# Editing a minibinder against the Rho termination factor N-terminal domain

The target was the N-terminal domain of Rho termination factor from Marinomonas.

Target sequence: MTTYTKSQLSSLNEEELIQIGADEYNLELDDSMSKTALVEEIWASIKASIKASKENEKDAKESLDSTPADKKEKVKITIAKGGENDPDYVTPAINGRVWQIKRGVEVEVPKFVARHIQKLTQTVYKPVQDSSGKVIGKKAEEVARFNVQTNF

Starting binder: SPDIRFYDINEIKSPEELEELIAFLRRQIRYLERNPDSEANREQLRELKRILRRAERKYRELASS

A model of the two together, with the target as the first chain:
């Protein structure tokens, strides 16, 4: 697999980027996307591939395993309900596989799906205060997106 | 409505299943696009859109045969 730098990607035309995305990274790109959007999609896939290689060979192997997901060993999870404005379902999507998992009830999913959901974060903004309690700014923090109860 | 659904674009063989997947993805994409932005939501949205494009292409290929 050829590893492109972002600079190399930016030097390519739209047709070349679409072809590279399809051939090298199994991406479904189209000509309605701007060149910047095409480059960012390919670059995100490169970064994800590198990160998966470095961080967790076992989890990355299970995520990329050709074994059908519905035949893998499953674990029981319950994803806590969100607020009124949150969806009733969580929809993790991994390598062309997508689940729709109802919140608030116990379901069985492959273990790698459960771990993927546990790793999802969201950005929250907390006020920054000086010693007198005056708000002087906001600080971004990454927190778990879902509260997942597990038996593993 | 079921507690869990699963689709794998690499394994779907029927146009009926593709229609279900396409409708599901379009609804979820619309929902996420209306909600507050986060890096996790942007990443999820990108992956759902990738799967939608693949499903639409596969559906057209099956419809033209």
């Amino acid at each position: 697999m050829t590893t492109y730098t972002k600079s190399q990607l930016s030097s390519l035309n739209e047709e070349e980027l679409i072809q590279i995305g399809a051939d090298e990274y199994n991406l479904e790109l189209d000509d309605s996307m701007s060149k910047t959007a095409l480059v960012e999609e390919i670059w995100a896939s490169i970064k994800a591939s590198i990160k998966a290689s470095k961080e967790n060979e076992k989890d990355a192997k299970e995520s990329l395993d050709s074994t059908p997901a519905d035949k893998k060993e499953k674990v029981k999870i319950t994803i806590a309900k969100g607020g009124e404005n949150d969806p009733d379902y969580v929809t993790p999507a991994i390598n062309g596989r997508v689940w729709q998992i109802k919140r608030g009830v116990e379901v069985e999913v492959p273990k790698f799906v459960a771990r993927h959901i546990q790793k999802l974060t969201q950005t929250v903004y907390k006020p920054v205060q000086d010693s007198s309690g005056k708000v002087i700014g906001k600080k971004a923090e990454e927190v778990a997106r879902f509260n997942v109860q597990t038996n593993f | 409505s079921p507690d869990i659904r699963f689709y794998d674009i690499n394994e779907i063989k029927s146009p009926e299943e593709l229609e279900e997947l396409i409708a599901f993805l379009r609804r979820q994409i619309r929902y996420l696009e209306r909600n507050p932005d986060s890096e996790a939501n942007r990443e999820q949205l990108r992956e759902l859109k990738r799967i939608l494009r693949r499903a639409e292409r596969k559906y057209r290929e099956l419809a033209s045969s």

All structures and changes in binding described here were computed, and none was checked by experiment.

## Y7P+R50I

Y7, in the binder's strand, made a backbone hydrogen bond with target V98; R50, in its second helix, had no lasting contact. Predicted affinity was far lower than for the starting binder, which remained the working design. No reliable complex emerged. Proline lacks a backbone NH and probably disrupted strand pairing, though the edits were not separated.

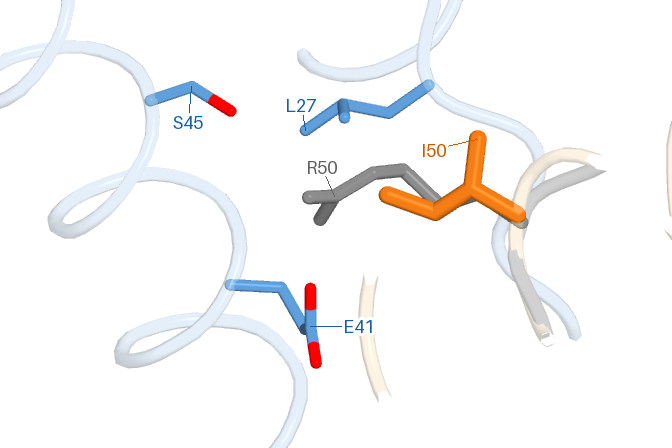
R50I near target L27, E41 and S45, with the old side chain gray, the new one orange and target residues blue. Only one of the repeated predictions is pictured each time, with dashes for its possible hydrogen bonds; the description keeps to bonds found in a majority of the models.

## P2A+S38A

Both were binder loop residues: P2 grazed target Y89, and S38 rested against target Q122. The mutant showed essentially unchanged predicted binding and was not kept. Neither alanine held a contact, suggesting that the original ones contributed little.

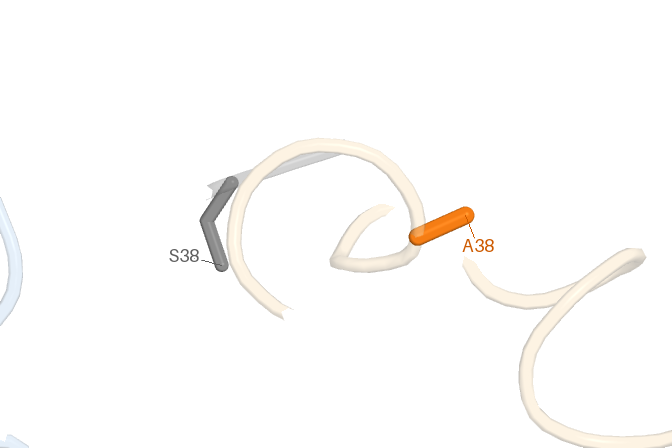
S38A, with no target residue close enough to be drawn.

## F6N+R46M

The binder's strand residue F6 lay against target A69, R97 and W99, while helical R46 made no lasting contact. This mutant was predicted to underperform the working design. N6 hydrogen-bonded to R97 and still met W99, but the binder moved and its I9 lost target G96. A small polar side chain probably suited this partly hydrophobic patch less well.

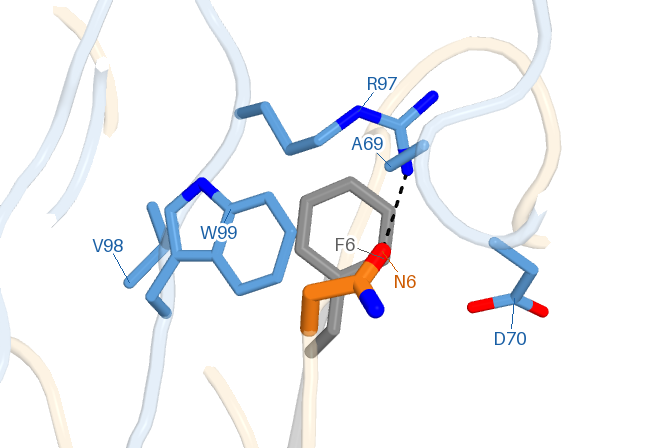
F6N beside target A69, R97 and W99.

## R5L+I9R

Binder R5 paired through its backbone with target Q100, as did I9, just past the strand, with G96; both also lay against their partners. Computed affinity fell far below the working design's. No dependable placement was found, leaving the cause uncertain, although a new arginine near target R97 might have been repelled.

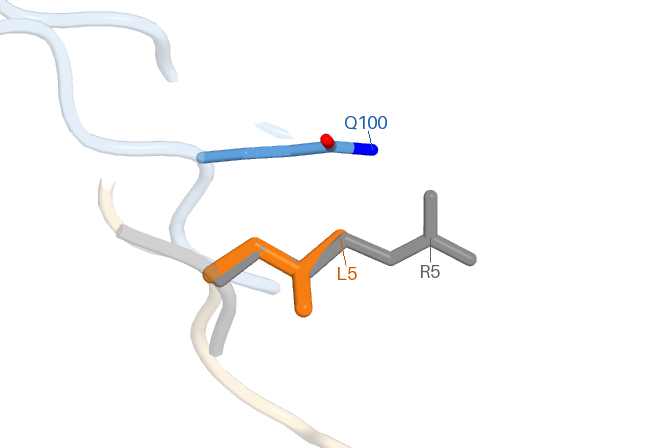
R5L beside target Q100.

## R5F+N35R

Binder R5 again started against target Q100, while loop residue N35 had no persistent partner. The mutant showed reduced predicted binding. F5 preserved both contacts with Q100, R35 brushed target N85 and D86, and binder E47 lost its hydrogen bond to target G96. These small changes did not clearly explain the decline.

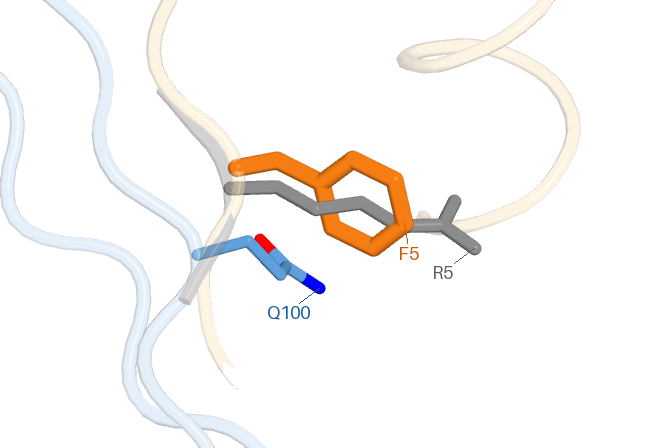
R5F beside target Q100.

## E47F+R53A

E47, in the binder's second helix, touched target A93 and hydrogen-bonded to the backbone of N95 and G96; R53 had no regular contact. The mutant was predicted to fare worse than the working design. F47 lost hold of that loop and the binder shifted, plausibly because a phenyl ring cannot replace a carboxylate's hydrogen bonds.

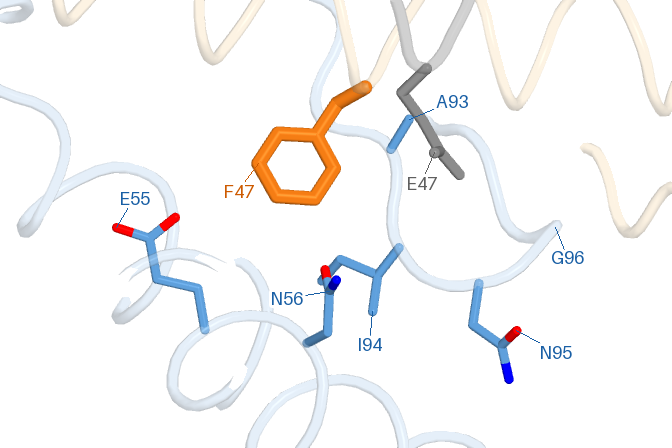
E47F near target A93, I94, N95 and G96.

## D3Q+E47R

Binder D3, just before the strand, paired with the backbone of target K102 and touched V105, while E47 held the target's A93–G96 loop. Predicted affinity was lower than the working design's. Q3 kept its contacts, but R47 only skimmed target H116 and L120. Losing an acceptor for the loop's backbone NH groups was the likelier cause.

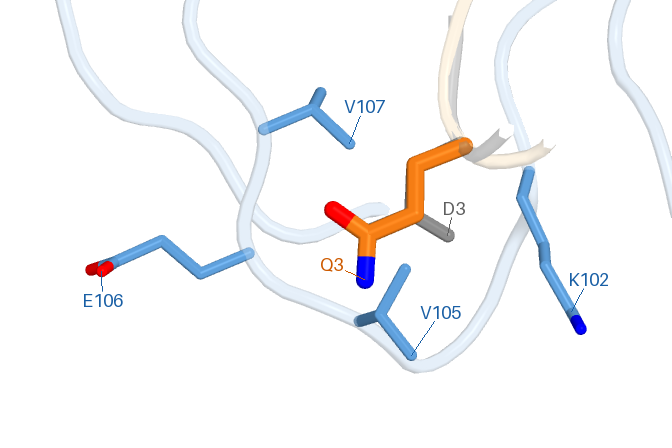
D3Q near target K102, V105 and V107.

## R5H+Y31F

Binder R5 met target Q100, and Y31, in the first helix, leaned on target P87. The mutant showed about the same predicted binding and was set aside. H5 kept only the backbone bond, and F31 still reached P87. Apparently neither the arginine side chain nor the tyrosine hydroxyl was essential here.

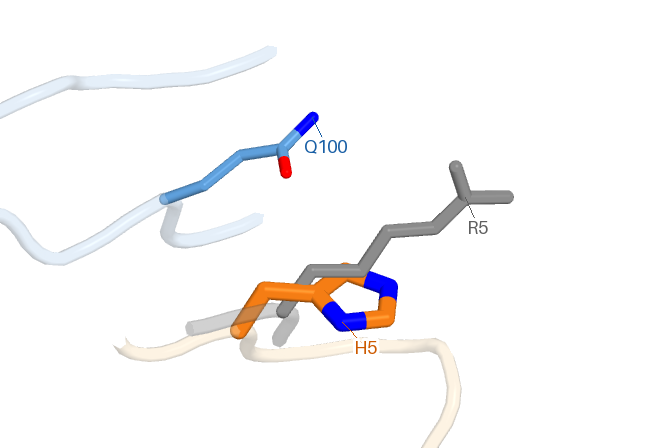
R5H beside target Q100.

## Y7W+Q44V

Binder Y7 paired with target V98, and Q44, in the second helix, hydrogen-bonded to the backbone of target T91. The mutant was predicted to perform like the working design, which stayed in place. W7 retained the pairing and added packing against V98, while V44 scarcely reached T91. A gain may have offset a loss.

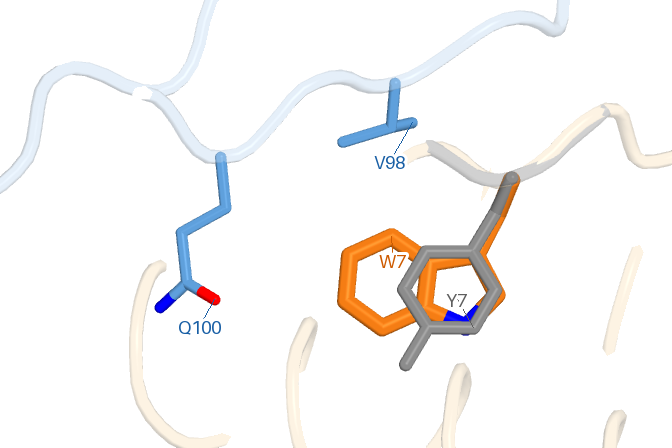
Y7W beside target V98 and Q100.

## F6M+R54K

Binder F6 covered target A69, R97 and W99; helical R54 grazed target G96. Computed affinity was similar to the working design's, and neither edit was retained. M6 still lay against R97 and W99, while K54 made only glancing contacts. Position 6 seemed to need hydrophobic bulk more than a ring.

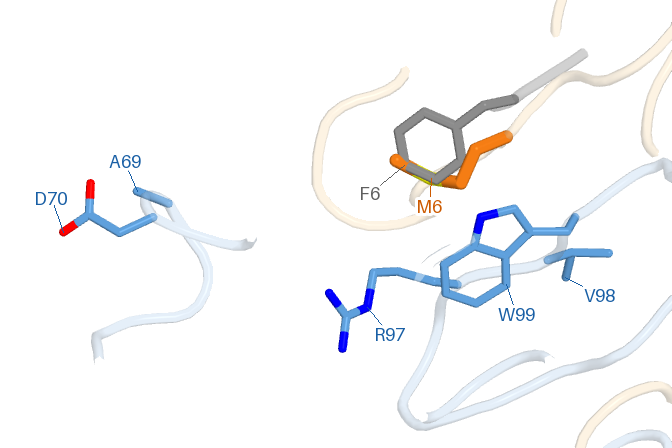
F6M beside target A69, R97 and W99.

## D3E+Q28E

Binder D3 met target K102 and V105, and Q28, in the first helix, touched and hydrogen-bonded to target T91. The mutant showed improved predicted binding and became the working design. E3 behaved as before, whereas E28 stayed against T91 and formed a salt bridge with target R145. Binder S38 also gained a hydrogen bond to target T121. The new charge pair was the likeliest benefit, though it was not tested alone.

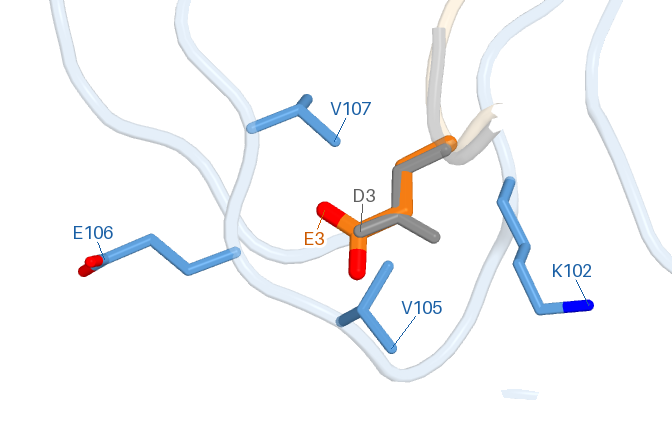
D3E near target K102, V105 and V107.

## D8H+L32Y

The binder's strand residue D8 touched target R97, and L32, in the first helix, touched target R145. This mutant was predicted to outperform the working design and replaced it. In a shifted complex, H8 hydrogen-bonded to the backbone of target D59 and met E62, S63 and R97. Y32 lay against target L120 and hydrogen-bonded to R145. Tyrosine's ring and hydroxyl plausibly suited that mixed surface, but either edit could have helped.

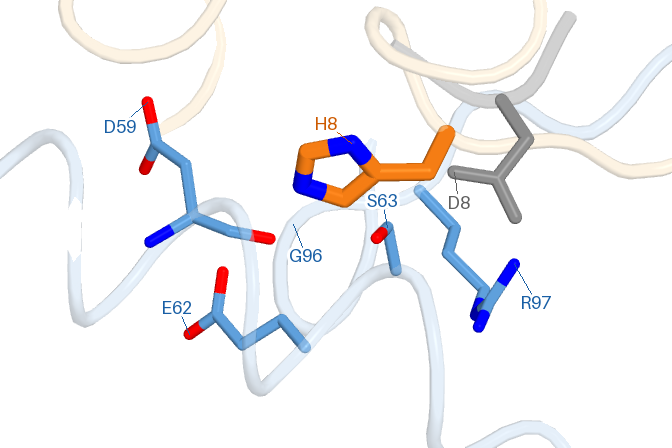
D8H near target D59, E62, S63 and R97.

## N35Y+E47H

Binder N35 now hydrogen-bonded to the backbone of target T123, and E47 still held the target's A93–G96 loop. Predicted affinity was far lower than the working design's. Y35 bonded to the backbone of target N85 instead, H47 hardly reached A93, and the binder moved. Removing two polar anchors together probably accounted for the drop.

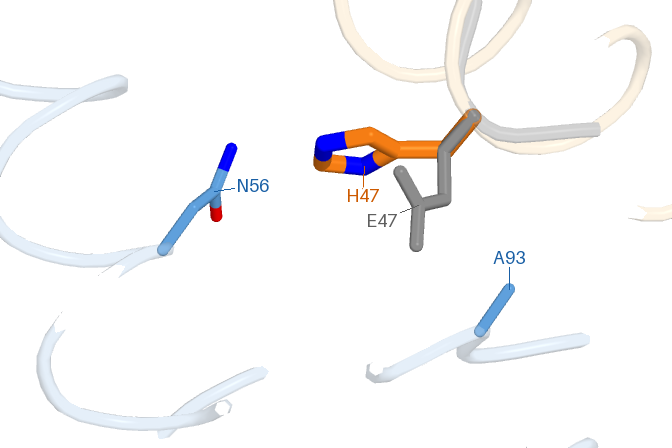
E47H near target N56 and A93.

## I51M+R54E

In the binder's second helix, I51 sat against target A93, G96 and V98, while R54 now formed salt bridges with target D59 and E62. The mutant showed weaker predicted binding. M51 kept its neighbours and added target R97, but E54 lost contact. Placing an acid beside two target acids was the more obvious liability.

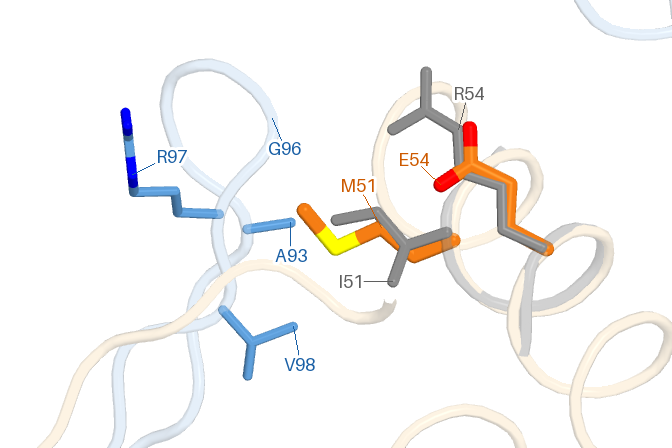
I51M+R54E, with target A93, G96, R97 and V98.

## E11L+A40K

The binder's loop residue E11 formed a salt bridge with target R97, and helical A40 sat against target K119. The mutant was predicted to fall far short of the working design. L11 lost contact, K40 only brushed target K119 and L120, and the binder was displaced. The missing bridge and the crowding of two lysines could both have contributed.

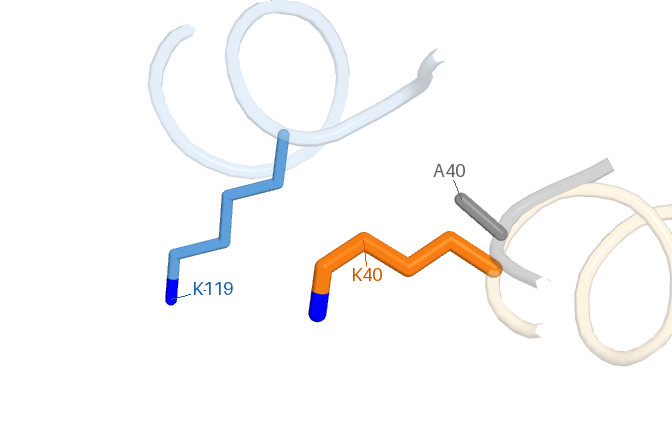
A40K beside target K119.

## Y32L+N41D

Binder Y32 engaged target L120 and R145; N41, in the second helix, hydrogen-bonded to both the backbone and side chain of target T121. Computed affinity was much lower than the working design's. L32 just reached R145, and D41 left T121 for a salt bridge with R145 as the binder shifted. That bridge apparently could not replace the lost packing and hydrogen bonds.

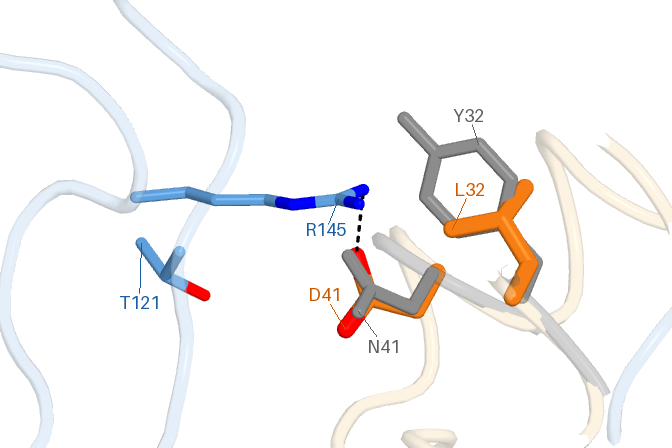
Y32L+N41D, with target T121 and R145.

## Y7L+I51W

Beyond its backbone pairing, binder Y7 now lay against target V98 and Q100 and hydrogen-bonded to Q100. I51 covered target A93, G96 and V98. The mutant showed reduced predicted binding. L7 lost only the bond to Q100, while W51 traded A93 and G96 for R97. Binder E47 also lost its bond to target N95, suggesting that tryptophan was too bulky beside this loop.

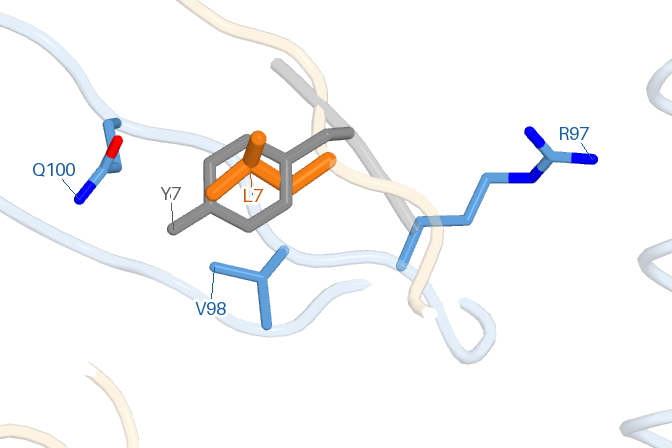
Y7L near target R97, V98 and Q100.

## H8D+F24M

Binder H8 met target D59, E62, S63 and R97, and F24, in the first helix, touched target T91. The mutant was predicted to surpass the working design and was kept. The restored D8 touched only R97, and M24 settled against target Q100. Binder I9 regained its backbone bond to target G96, and binder L21 reached target V98. Flexible methionine may have eased the helix against the target's strand, though the reversion could also have been responsible.

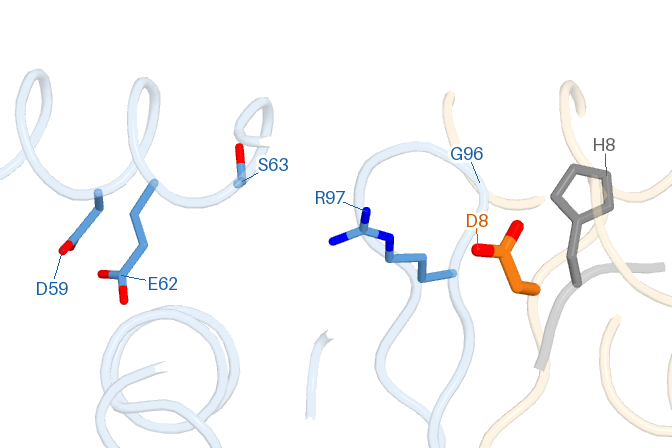
H8D near target D59, E62, S63 and R97.

## The final design

That last mutant was the best overall. It carried D3E+F24M+Q28E+L32Y and was predicted to bind far better than the starting binder, with a confidently modelled interface.

Final binder: SPEIRFYDINEIKSPEELEELIAMLRREIRYYERNPDSEANREQLRELKRILRRAERKYRELASS

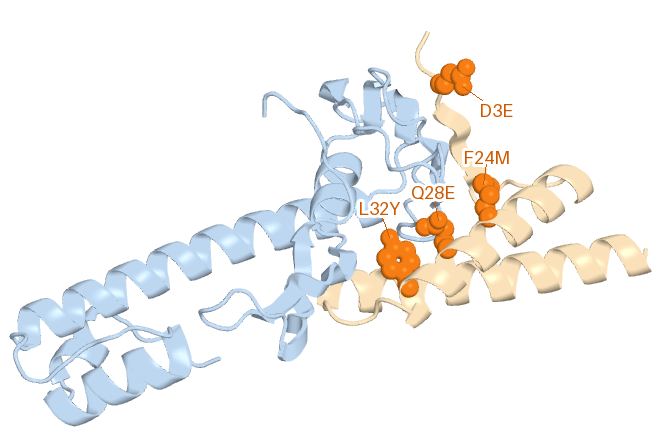
The final complex, with the target pale blue, the binder pale orange and side chains that differ from the start shown as orange spheres.

## What this target wants from a binder

Because edits came in pairs, individual preferences remained inferences. The predictions favored backbone pairing of binder positions 3, 5, 7 and 9 with target K102, Q100, V98 and G96, with a large hydrophobic side chain at 6 against R97 and W99.

In the binder's first helix, they favored methionine at 24 against target Q100, glutamate at 28 facing R145, and tyrosine at 32 spanning L120 and R145. In the second, they favored a small residue at 40 beside target K119, asparagine at 41 for T121, and isoleucine at 51 against G96 and V98. Glutamate at 47 had the most consistent support: every mutant replacing it lost the hydrogen bonds to target N95 and G96 and was predicted to bind worse.

The predictions argued against proline in the binder's strand, a small polar residue at 6, positive charge at 9 or 40, removing the acid at 11, tryptophan at 51, and an acid at 54 near target D59 and E62.